# An antibody Fv at the aromatic pocket of a peptidylprolyl isomerase

The binder covered an aromatic pocket on a peptidylprolyl isomerase, along with a rim of loops and charged side chains. All structures and binding effects described here were computed, and none was measured.

Target sequence: MSLQIEVTQKGNGDREAKAGDNVSVHYRGALASNGEKFDASHDRSKPLAFKLGAGQAIQGWDQGISGMVVGEKRKLTIPPSLGYGNQKVGPIPAGSILGTNQTVIPV

Starting Fv: VH: QVQLKESGPGLVAPSQSLSITCTVSGFSLTDNHVHWVRQPPGKGLEWLGVIYSNGSKDYNSALMSRLSINRDNSKSQVFLKLNSLQTDDTAIYYCARDGYIFTFSLGYWGQGTLVTVSA VL: DIQMTQSPASLSASVGETVTITCRASENVDFLLAWYQHKQGKSPQLLVYNISILAEGVPSRFSGSGSGTQFSLKINSLQPEDFGSYYCQHAFSSPYTFGGGTKLEIK

Structure prediction before any mutation:
Amino acid sequence: MSLQIEVTQKGNGDREAKAGDNVSVHYRGALASNGEKFDASHDRSKPLAFKLGAGQAIQGWDQGISGMVVGEKRKLTIPPSLGYGNQKVGPIPAGSILGTNQTVIPV
Amino acid sequence: QVQLKESGPGLVAPSQSLSITCTVSGFSLTDNHVHWVRQPPGKGLEWLGVIYSNGSKDYNSALMSRLSINRDNSKSQVFLKLNSLQTDDTAIYYCARDGYIFTFSLGYWGQGTLVTVSA
Amino acid sequence: DIQMTQSPASLSASVGETVTITCRASENVDFLLAWYQHKQGKSPQLLVYNISILAEGVPSRFSGSGSGTQFSLKINSLQPEDFGSYYCQHAFSSPYTFGGGTKLEIK
Repeated sequence: MSLQIEVTQKGNGDREAKAGDNVSVHYRGALASNGEKFDASHDRSKPLAFKLGAGQAIQGWDQGISGMVVGEKRKLTIPPSLGYGNQKVGPIPAGSILGTNQTVIPV
Repeated sequence: QVQLKESGPGLVAPSQSLSITCTVSGFSLTDNHVHWVRQPPGKGLEWLGVIYSNGSKDYNSALMSRLSINRDNSKSQVFLKLNSLQTDDTAIYYCARDGYIFTFSLGYWGQGTLVTVSA
Repeated sequence: DIQMTQSPASLSASVGETVTITCRASENVDFLLAWYQHKQGKSPQLLVYNISILAEGVPSRFSGSGSGTQFSLKINSLQPEDFGSYYCQHAFSSPYTFGGGTKLEIK
């Protein structure tokens, strides 16, 4: 399967996130197989900041967050090849398909 | 406000078991992961294990035959147990909350508790 | 298990100098690499996560770089408060091992 991108809420303004930008996101991540949450930025009341396209996050995020504007919400369904592959990472089993919902917020 | 605080026995004899309690506040154990780390005197940091938000665990392979991690979610407590103590188990023991899975970092630490293993 | 080799084990430098500490992983750890500062009598403090993202409140004179198996922490224009020990840690697979540490001392 390939990366699936669903825009679930339209954002504000014209500036799209692109490779090289510093982005700040609120997100929720869950296993696609059973919906079990493995992480959420709201559990810590703090967004995740990273440089887009720089390999500071999984490839599915570098690809799937590209083009987002502030306030936009996307649901990503991330195949293992764009996630953690056959590697168990924390509570995420090897070979997992990841479901993530995220919103870009003002930096 | 996120806080973690370790409470341990201070002094323990060899061959006995060590029990340390990490009491947390400002977050839920069912939404967060808690790690244990120690530092022997004059040595570096050693990762011991983690209990994840879903209750599953990973342990340092060098210690897993002697080490267990459990929790009581209703009391906001995480427990470390280390059996068959040796003098080289003397260390400052820390509990820490990790960051996000995608960031994997130990951003919040307890103050640490010194445990001395001595005859 | 993935071994993390830090170098140098100790380093002397003057205030105002720039220093670089390196960390090598025995296997590819992807982007799951963090740096910590540990001063005697204090708890460890996160400096950098995901190779190069500064933790909240960390001065911009700290920077991380690297990929795969080779990583560096650079401290520009050393300040008196920067002396202490530094550790890398990977989070790719259990056990999530630390490097052996680098003690940074005043020359």

Numbering runs sequentially along each chain, without an antibody scheme. Binder residues are marked VH or VL, and unmarked residues belong to the target.

## The pocket and its edges

Predicted affinity for the mutant combining VH I101L and VL F31P fell sharply. VH Ile101 had rested against Phe38, Asp39 and Pro91, and VL Phe31 against Gln56, Ala57, Ile58 and Tyr84. The mutant could not be placed reliably, so its contacts offered no explanation.

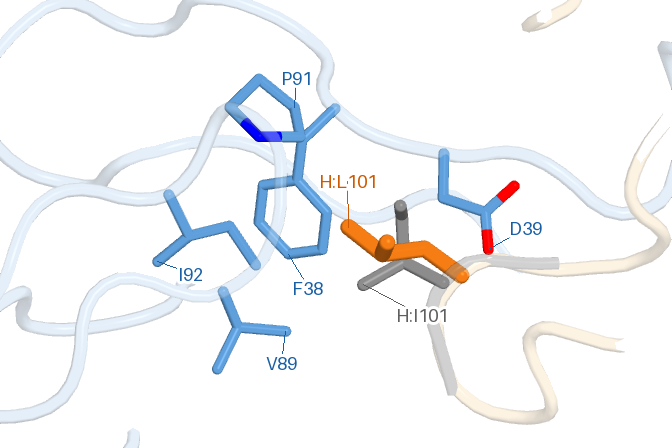
VH I101L is shown near Phe38, Asp39 and Pro91, with the old side chain gray, the new one orange and target residues blue. Dashes in these pictures mark polar contacts in a single prediction; the text follows the consensus of the predictions, so the two can differ.

With VH Y100F, VL E56L and VL A91L, the binder underperformed the baseline in prediction. Lys46 lost two polar partners: a hydrogen bond from VH Tyr100 to its backbone and a salt bridge with VL Glu56. These losses plausibly mattered, while VL Leu91, like the alanine, only grazed Val89.

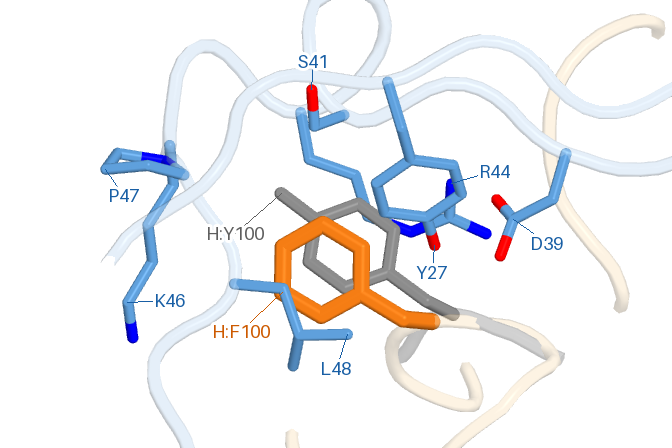
VH Y100F is shown with Tyr27, Arg44, Lys46 and Leu48.

After VL S52T and VL S93N, modelled affinity decreased. VL Thr52 kept the hydrogen bond to Gln56, and VL Asn93 remained at the fringe of Gln87 and Lys88, leaving the loss unexplained.

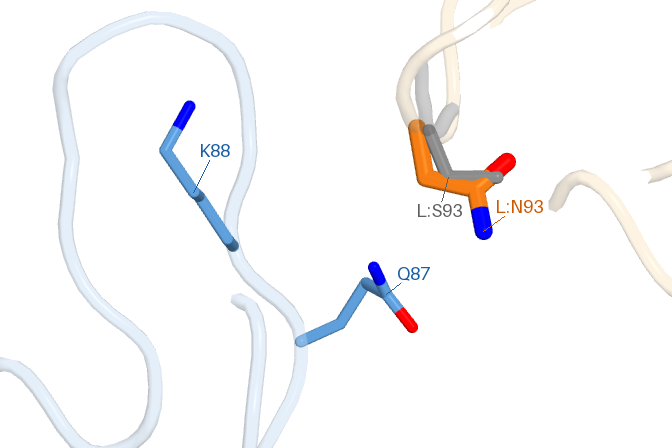
VL S93N is shown beside Gln87 and Lys88.

Together, VH I101P, VH F104A and VL S93R were expected to improve binding, and this mutant became the baseline. In CDR-H3, VH Pro101 stayed against Phe38 and Asp39, reached Ile92, and made a backbone hydrogen bond to Tyr84 in place of Asp39. VH Ala104 gave up the phenylalanine's contacts with Val89 and Gly90, while VL Arg93 settled against Gln87. Proline may have restrained the loop favorably, although this mutant could not separate the contributions.

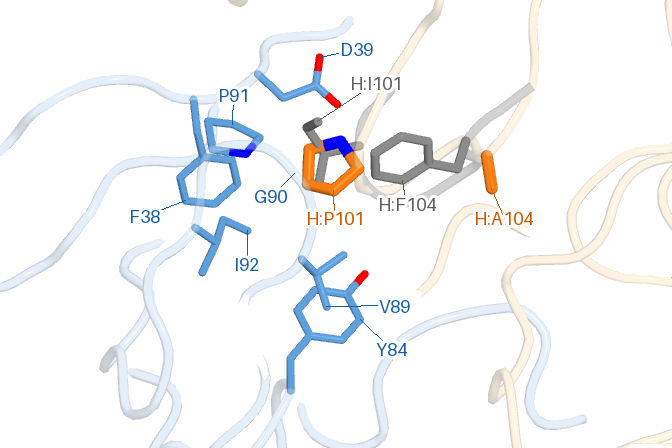
VH I101P and VH F104A are shown with Phe38, Tyr84, Val89 and Ile92.

## The charged rim and the Phe50 strand

Introduced into the baseline, VH D31G produced no net change in predicted binding and was not kept. VH Asp31 had formed a salt bridge with Lys37 while lying near the like charge of Asp43. Glycine removed both attraction and repulsion, which may have cancelled, and VH Asn32 gained a hydrogen bond to the Asp43 backbone.

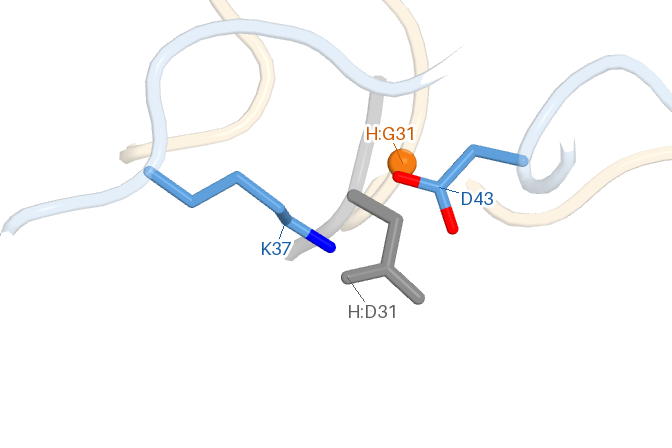
VH D31G is shown with Lys37 and Asp43.

Predicted affinity for the mutant carrying VL I53H and VL F92I dropped steeply. VL Ile53 had lain against Phe50 and Gln56, whereas histidine met Ala49 and hydrogen-bonded to its backbone. VL Ile92 retained Gln87 but lost Val89. The new bond apparently could not repay two lost hydrophobic contacts.

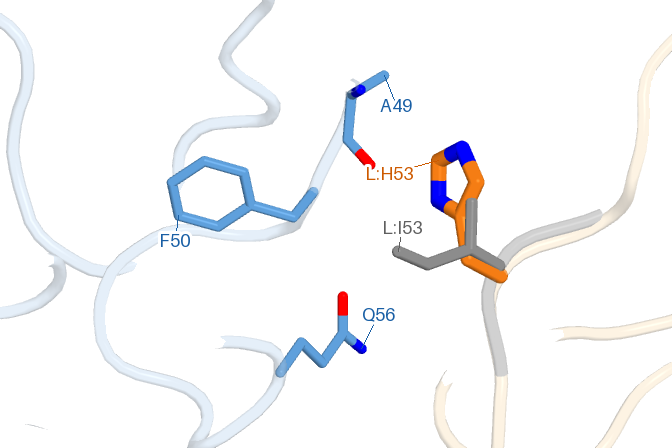
VL I53H is shown with Ala49, Phe50 and Gln56.

## CDR-H3 and the neighboring light-chain loops

With VH Y100N, VH P101M and VL F31H, the binder was predicted to trail the baseline. VH Asn100, like the tyrosine in this baseline, made only glancing contacts. VH Met101 lost proline's close fit with Phe38, Asp39 and Ile92, and its backbone bonded to Asp39 instead of Tyr84. VL His31 kept the same neighbors with a more polar ring. Either looser packing or added polarity could have been responsible.

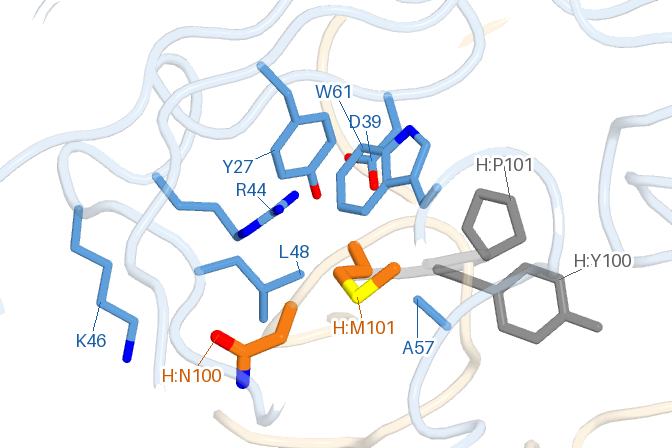
VH P101M and VH Y100N are shown near Tyr27, Asp39 and Arg44, with the old binder overlaid on the new pose.

Following VH R97K, VH G99T and VL I53M, computed affinity decreased greatly. VH Lys97 placed a positive charge near Arg44 without arginine's packing, VH Thr99 reached Lys46, and VL Met53 kept Phe50 but exchanged Gln56 for Ala49. Although VH Asp98 gained a salt bridge with Arg44, VH Pro101 parted from Phe38 and VL Tyr49 from Leu48. Replacing a flexible glycine may have distorted the loop.

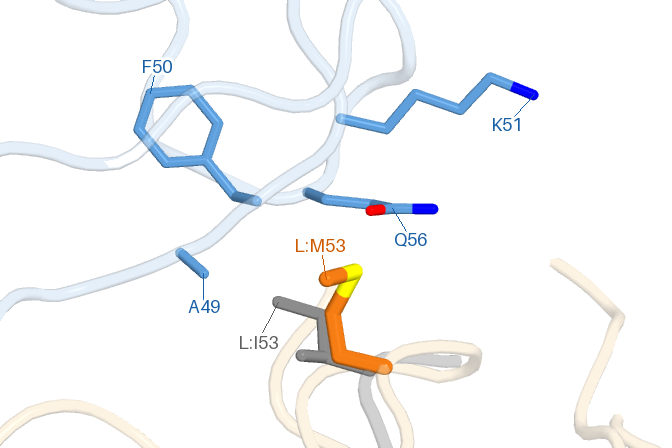
VL I53M is shown among Ala49, Phe50, Lys51 and Gln56.

VH F102M with VL D30M was expected to strengthen binding, and both were carried forward. VH Phe102 had touched Tyr27, Phe38, Ile58, Trp61, Tyr84 and Thr100 in the pocket. Methionine kept Tyr27 and Trp61 and added a backbone hydrogen bond to Asp39. VL Met30 lay against Tyr84, which the aspartate had scarcely reached. Flexible, nonpolar side chains may have suited these aromatic surfaces, but neither mutation was tested alone.

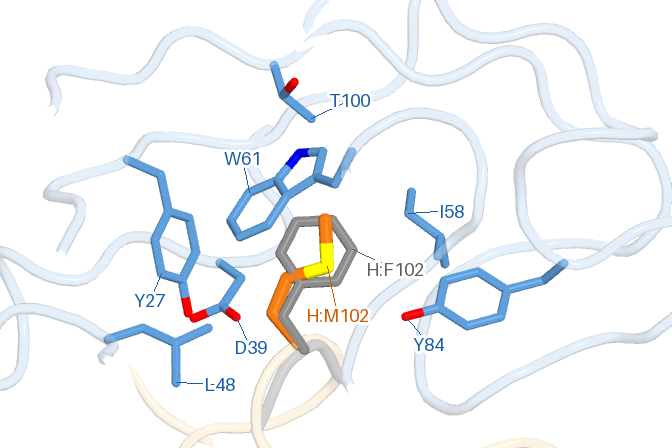
VH F102M is shown with Tyr27, Asp39, Ile58 and Trp61.

Added to this baseline, VH N54G, VH P101L and VL F31N produced a large loss in predicted binding. VH Gly54 lost the hydrogen bond to Glu36. VH Leu101 retained proline's packing partners and added Pro91, but its backbone bond switched from Tyr84 to Asp39, and VH Tyr100 moved from Val89 and Gly90 to Tyr27. VL Asn31 bonded to the backbone of Gly55, Gln56 and Ala57 while abandoning Ile58 and Tyr84, possibly a poor exchange for aromatic cover.

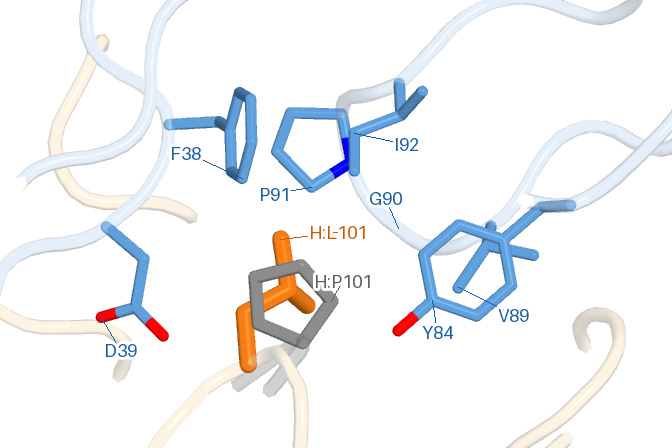
VH P101L is shown with Phe38, Asp39, Tyr84 and Pro91.

## Around Gln56, Tyr84 and Gln87

Predicted affinity for the VL F31Y mutant stayed about the same, and the baseline stood. Tyrosine preserved the ring's contacts and hydrogen-bonded to Tyr84, but VH Pro101 lost its own bond to that residue, suggesting an even trade.

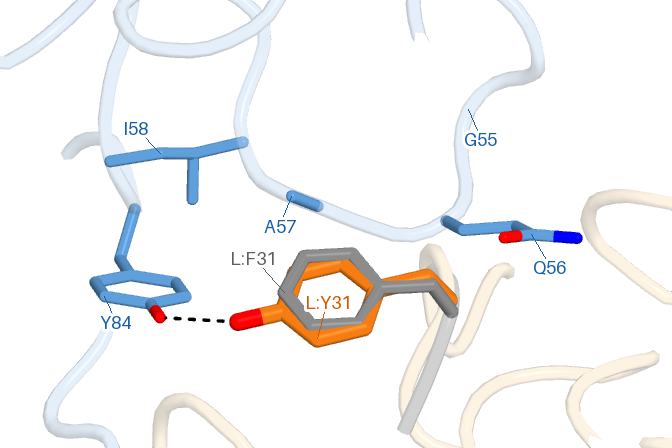
VL F31Y is shown with Gln56, Ala57, Ile58 and Tyr84.

Bearing VH D31K, VL I53F and VL E56D, the modelled binder underperformed the baseline. VH Lys31 lost the Lys37 salt bridge, whereas VL Asp56 preserved the one with Lys46. VH Tyr100 also left Val89 and Gly90. VL Phe53, like histidine and methionine before it, met Ala49 instead of Gln56, hinting that isoleucine's compact, branched shape fitted better.

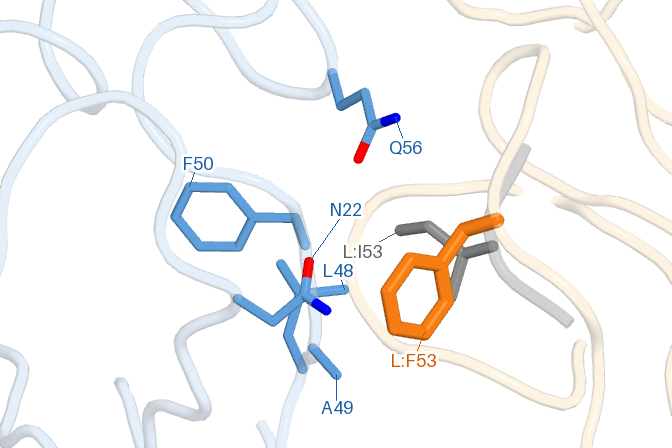
VL I53F is shown beside Ala49, Phe50 and Gln56.

On reverting with VL R93S, computed affinity stayed put, and arginine was retained. Serine only brushed Gln87, while VL Leu32 gained contact with Val89. Arginine thus seemed dispensable here, suggesting that the earlier gain had come from VH I101P, VH F104A or both.

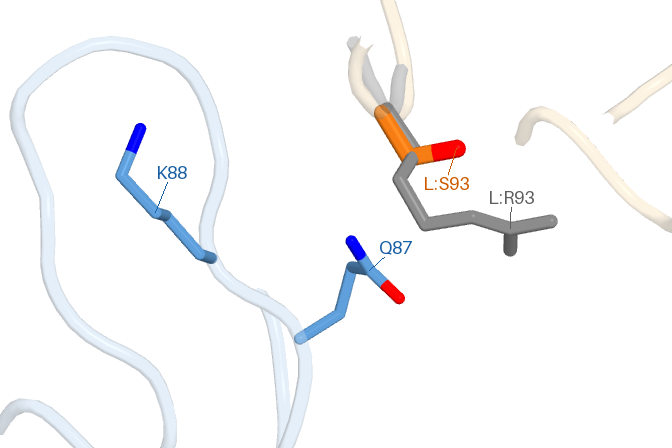
VL R93S is shown with Gln87 and Lys88.

VH N54K with VL F31V was expected to weaken binding severely. VH Lys54 touched Glu36, but lost the hydrogen bond and formed no salt bridge. VL Val31 reached Gln56 and Ala57 but, like asparagine, missed Ile58 and Tyr84. VH Tyr100 also lost its Gly90 hydrogen bond and Pro91 contact. The same two positions had changed together before, so their effects remained entangled.

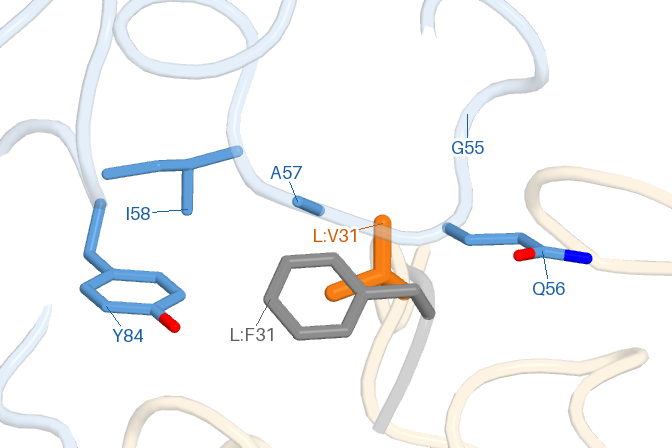
VL F31V is shown against Gln56, Ala57, Ile58 and Tyr84.

## The Pro91 loop and Phe38

Placed in the baseline, VH Y100F and VH T103N produced no net change in predicted binding and were set aside. VH Phe100 lost tyrosine's hydrogen bond to the Gly90 backbone and its close fit along that loop, and VH Asn103 loosened from Leu48. New contact between VH Pro101 and Tyr84 may have compensated.

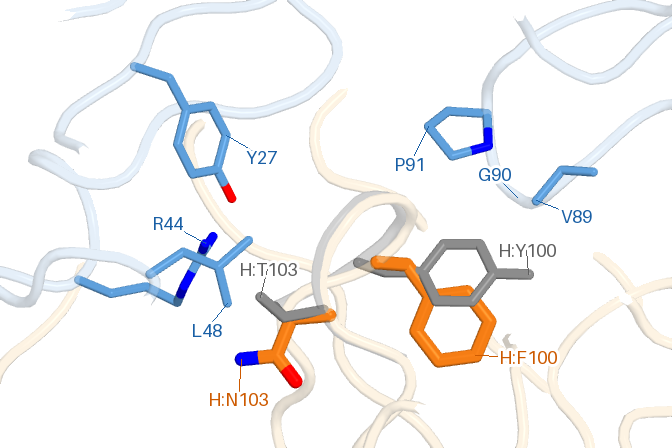
VH Y100F and VH T103N are shown with Leu48, Val89, Gly90 and Pro91.

Predicted affinity for the VH H33Y mutant went up, and it became the baseline. Histidine had only skimmed Phe38 and Pro91. The longer tyrosine hydrogen-bonded to the Phe38 backbone and leaned on Pro91, probably helping by bridging the two. Meanwhile, VH Tyr100 shifted from Val89 and Gly90 to Asp39 and Arg44, and VH Pro101 came against Tyr84.

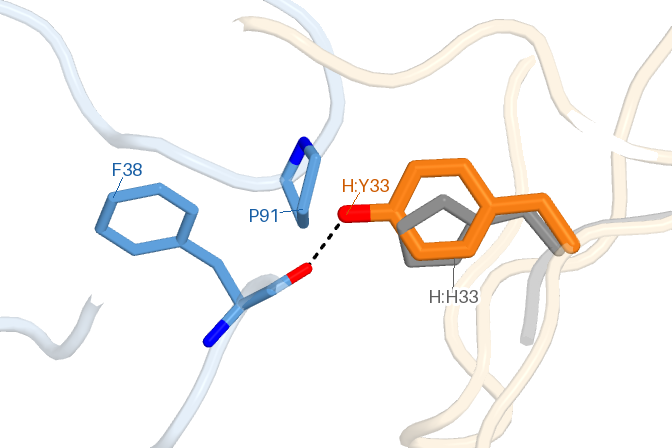
VH H33Y is shown with Phe38 and Pro91.

## The interface as a whole

This last mutant was the best overall, predicted to bind far better than the starting Fv. It carried H33Y, I101P, F102M and F104A in VH, and D30M and S93R in VL.

Final Fv: VH: QVQLKESGPGLVAPSQSLSITCTVSGFSLTDNYVHWVRQPPGKGLEWLGVIYSNGSKDYNSALMSRLSINRDNSKSQVFLKLNSLQTDDTAIYYCARDGYPMTASLGYWGQGTLVTVSA VL: DIQMTQSPASLSASVGETVTITCRASENVMFLLAWYQHKQGKSPQLLVYNISILAEGVPSRFSGSGSGTQFSLKINSLQPEDFGSYYCQHAFRSPYTFGGGTKLEIK

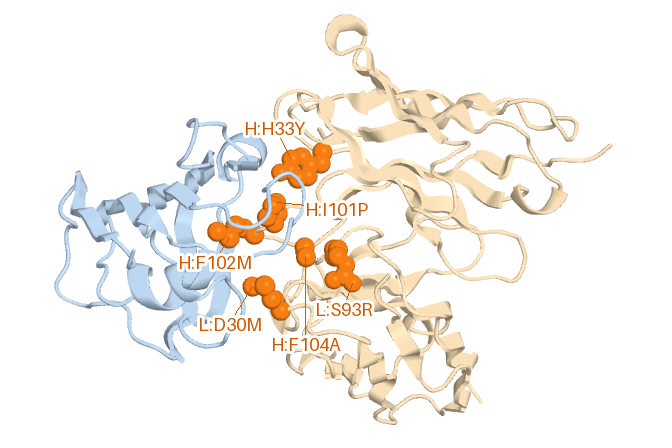
The final complex is shown with the target pale blue, the binder pale orange and side chains differing from the start as orange spheres.

The predictions favored nonpolar side chains in and around the pocket: VH Met102 against Tyr27, Ile58 and Trp61, and VH Pro101 and VL Met30 against Tyr84, although each arrived with other mutations. They also favored phenylalanine or tyrosine at VL 31 to cover Ile58 and Tyr84, and isoleucine at VL 53 to span Phe50 and Gln56. Tyrosine at VH 33, offering both a ring and a hydroxyl, gave the only gain traced to a single mutation.

At the rim, the favored designs kept VH Asn54 bonded to Glu36 and an acid at VL 56 facing Lys46, whereas VH Asp31 and VL Arg93 appeared replaceable by small residues. Judging from combined mutations, the changes to avoid were removing the aromatic ring at VL 31 or VL 92, replacing VL Ile53, and disturbing CDR-H3 at VH Arg97, Gly99 or Pro101. Added hydrogen bonds did not rescue predicted binding in mutants that gave up the light chain's hydrophobic contacts.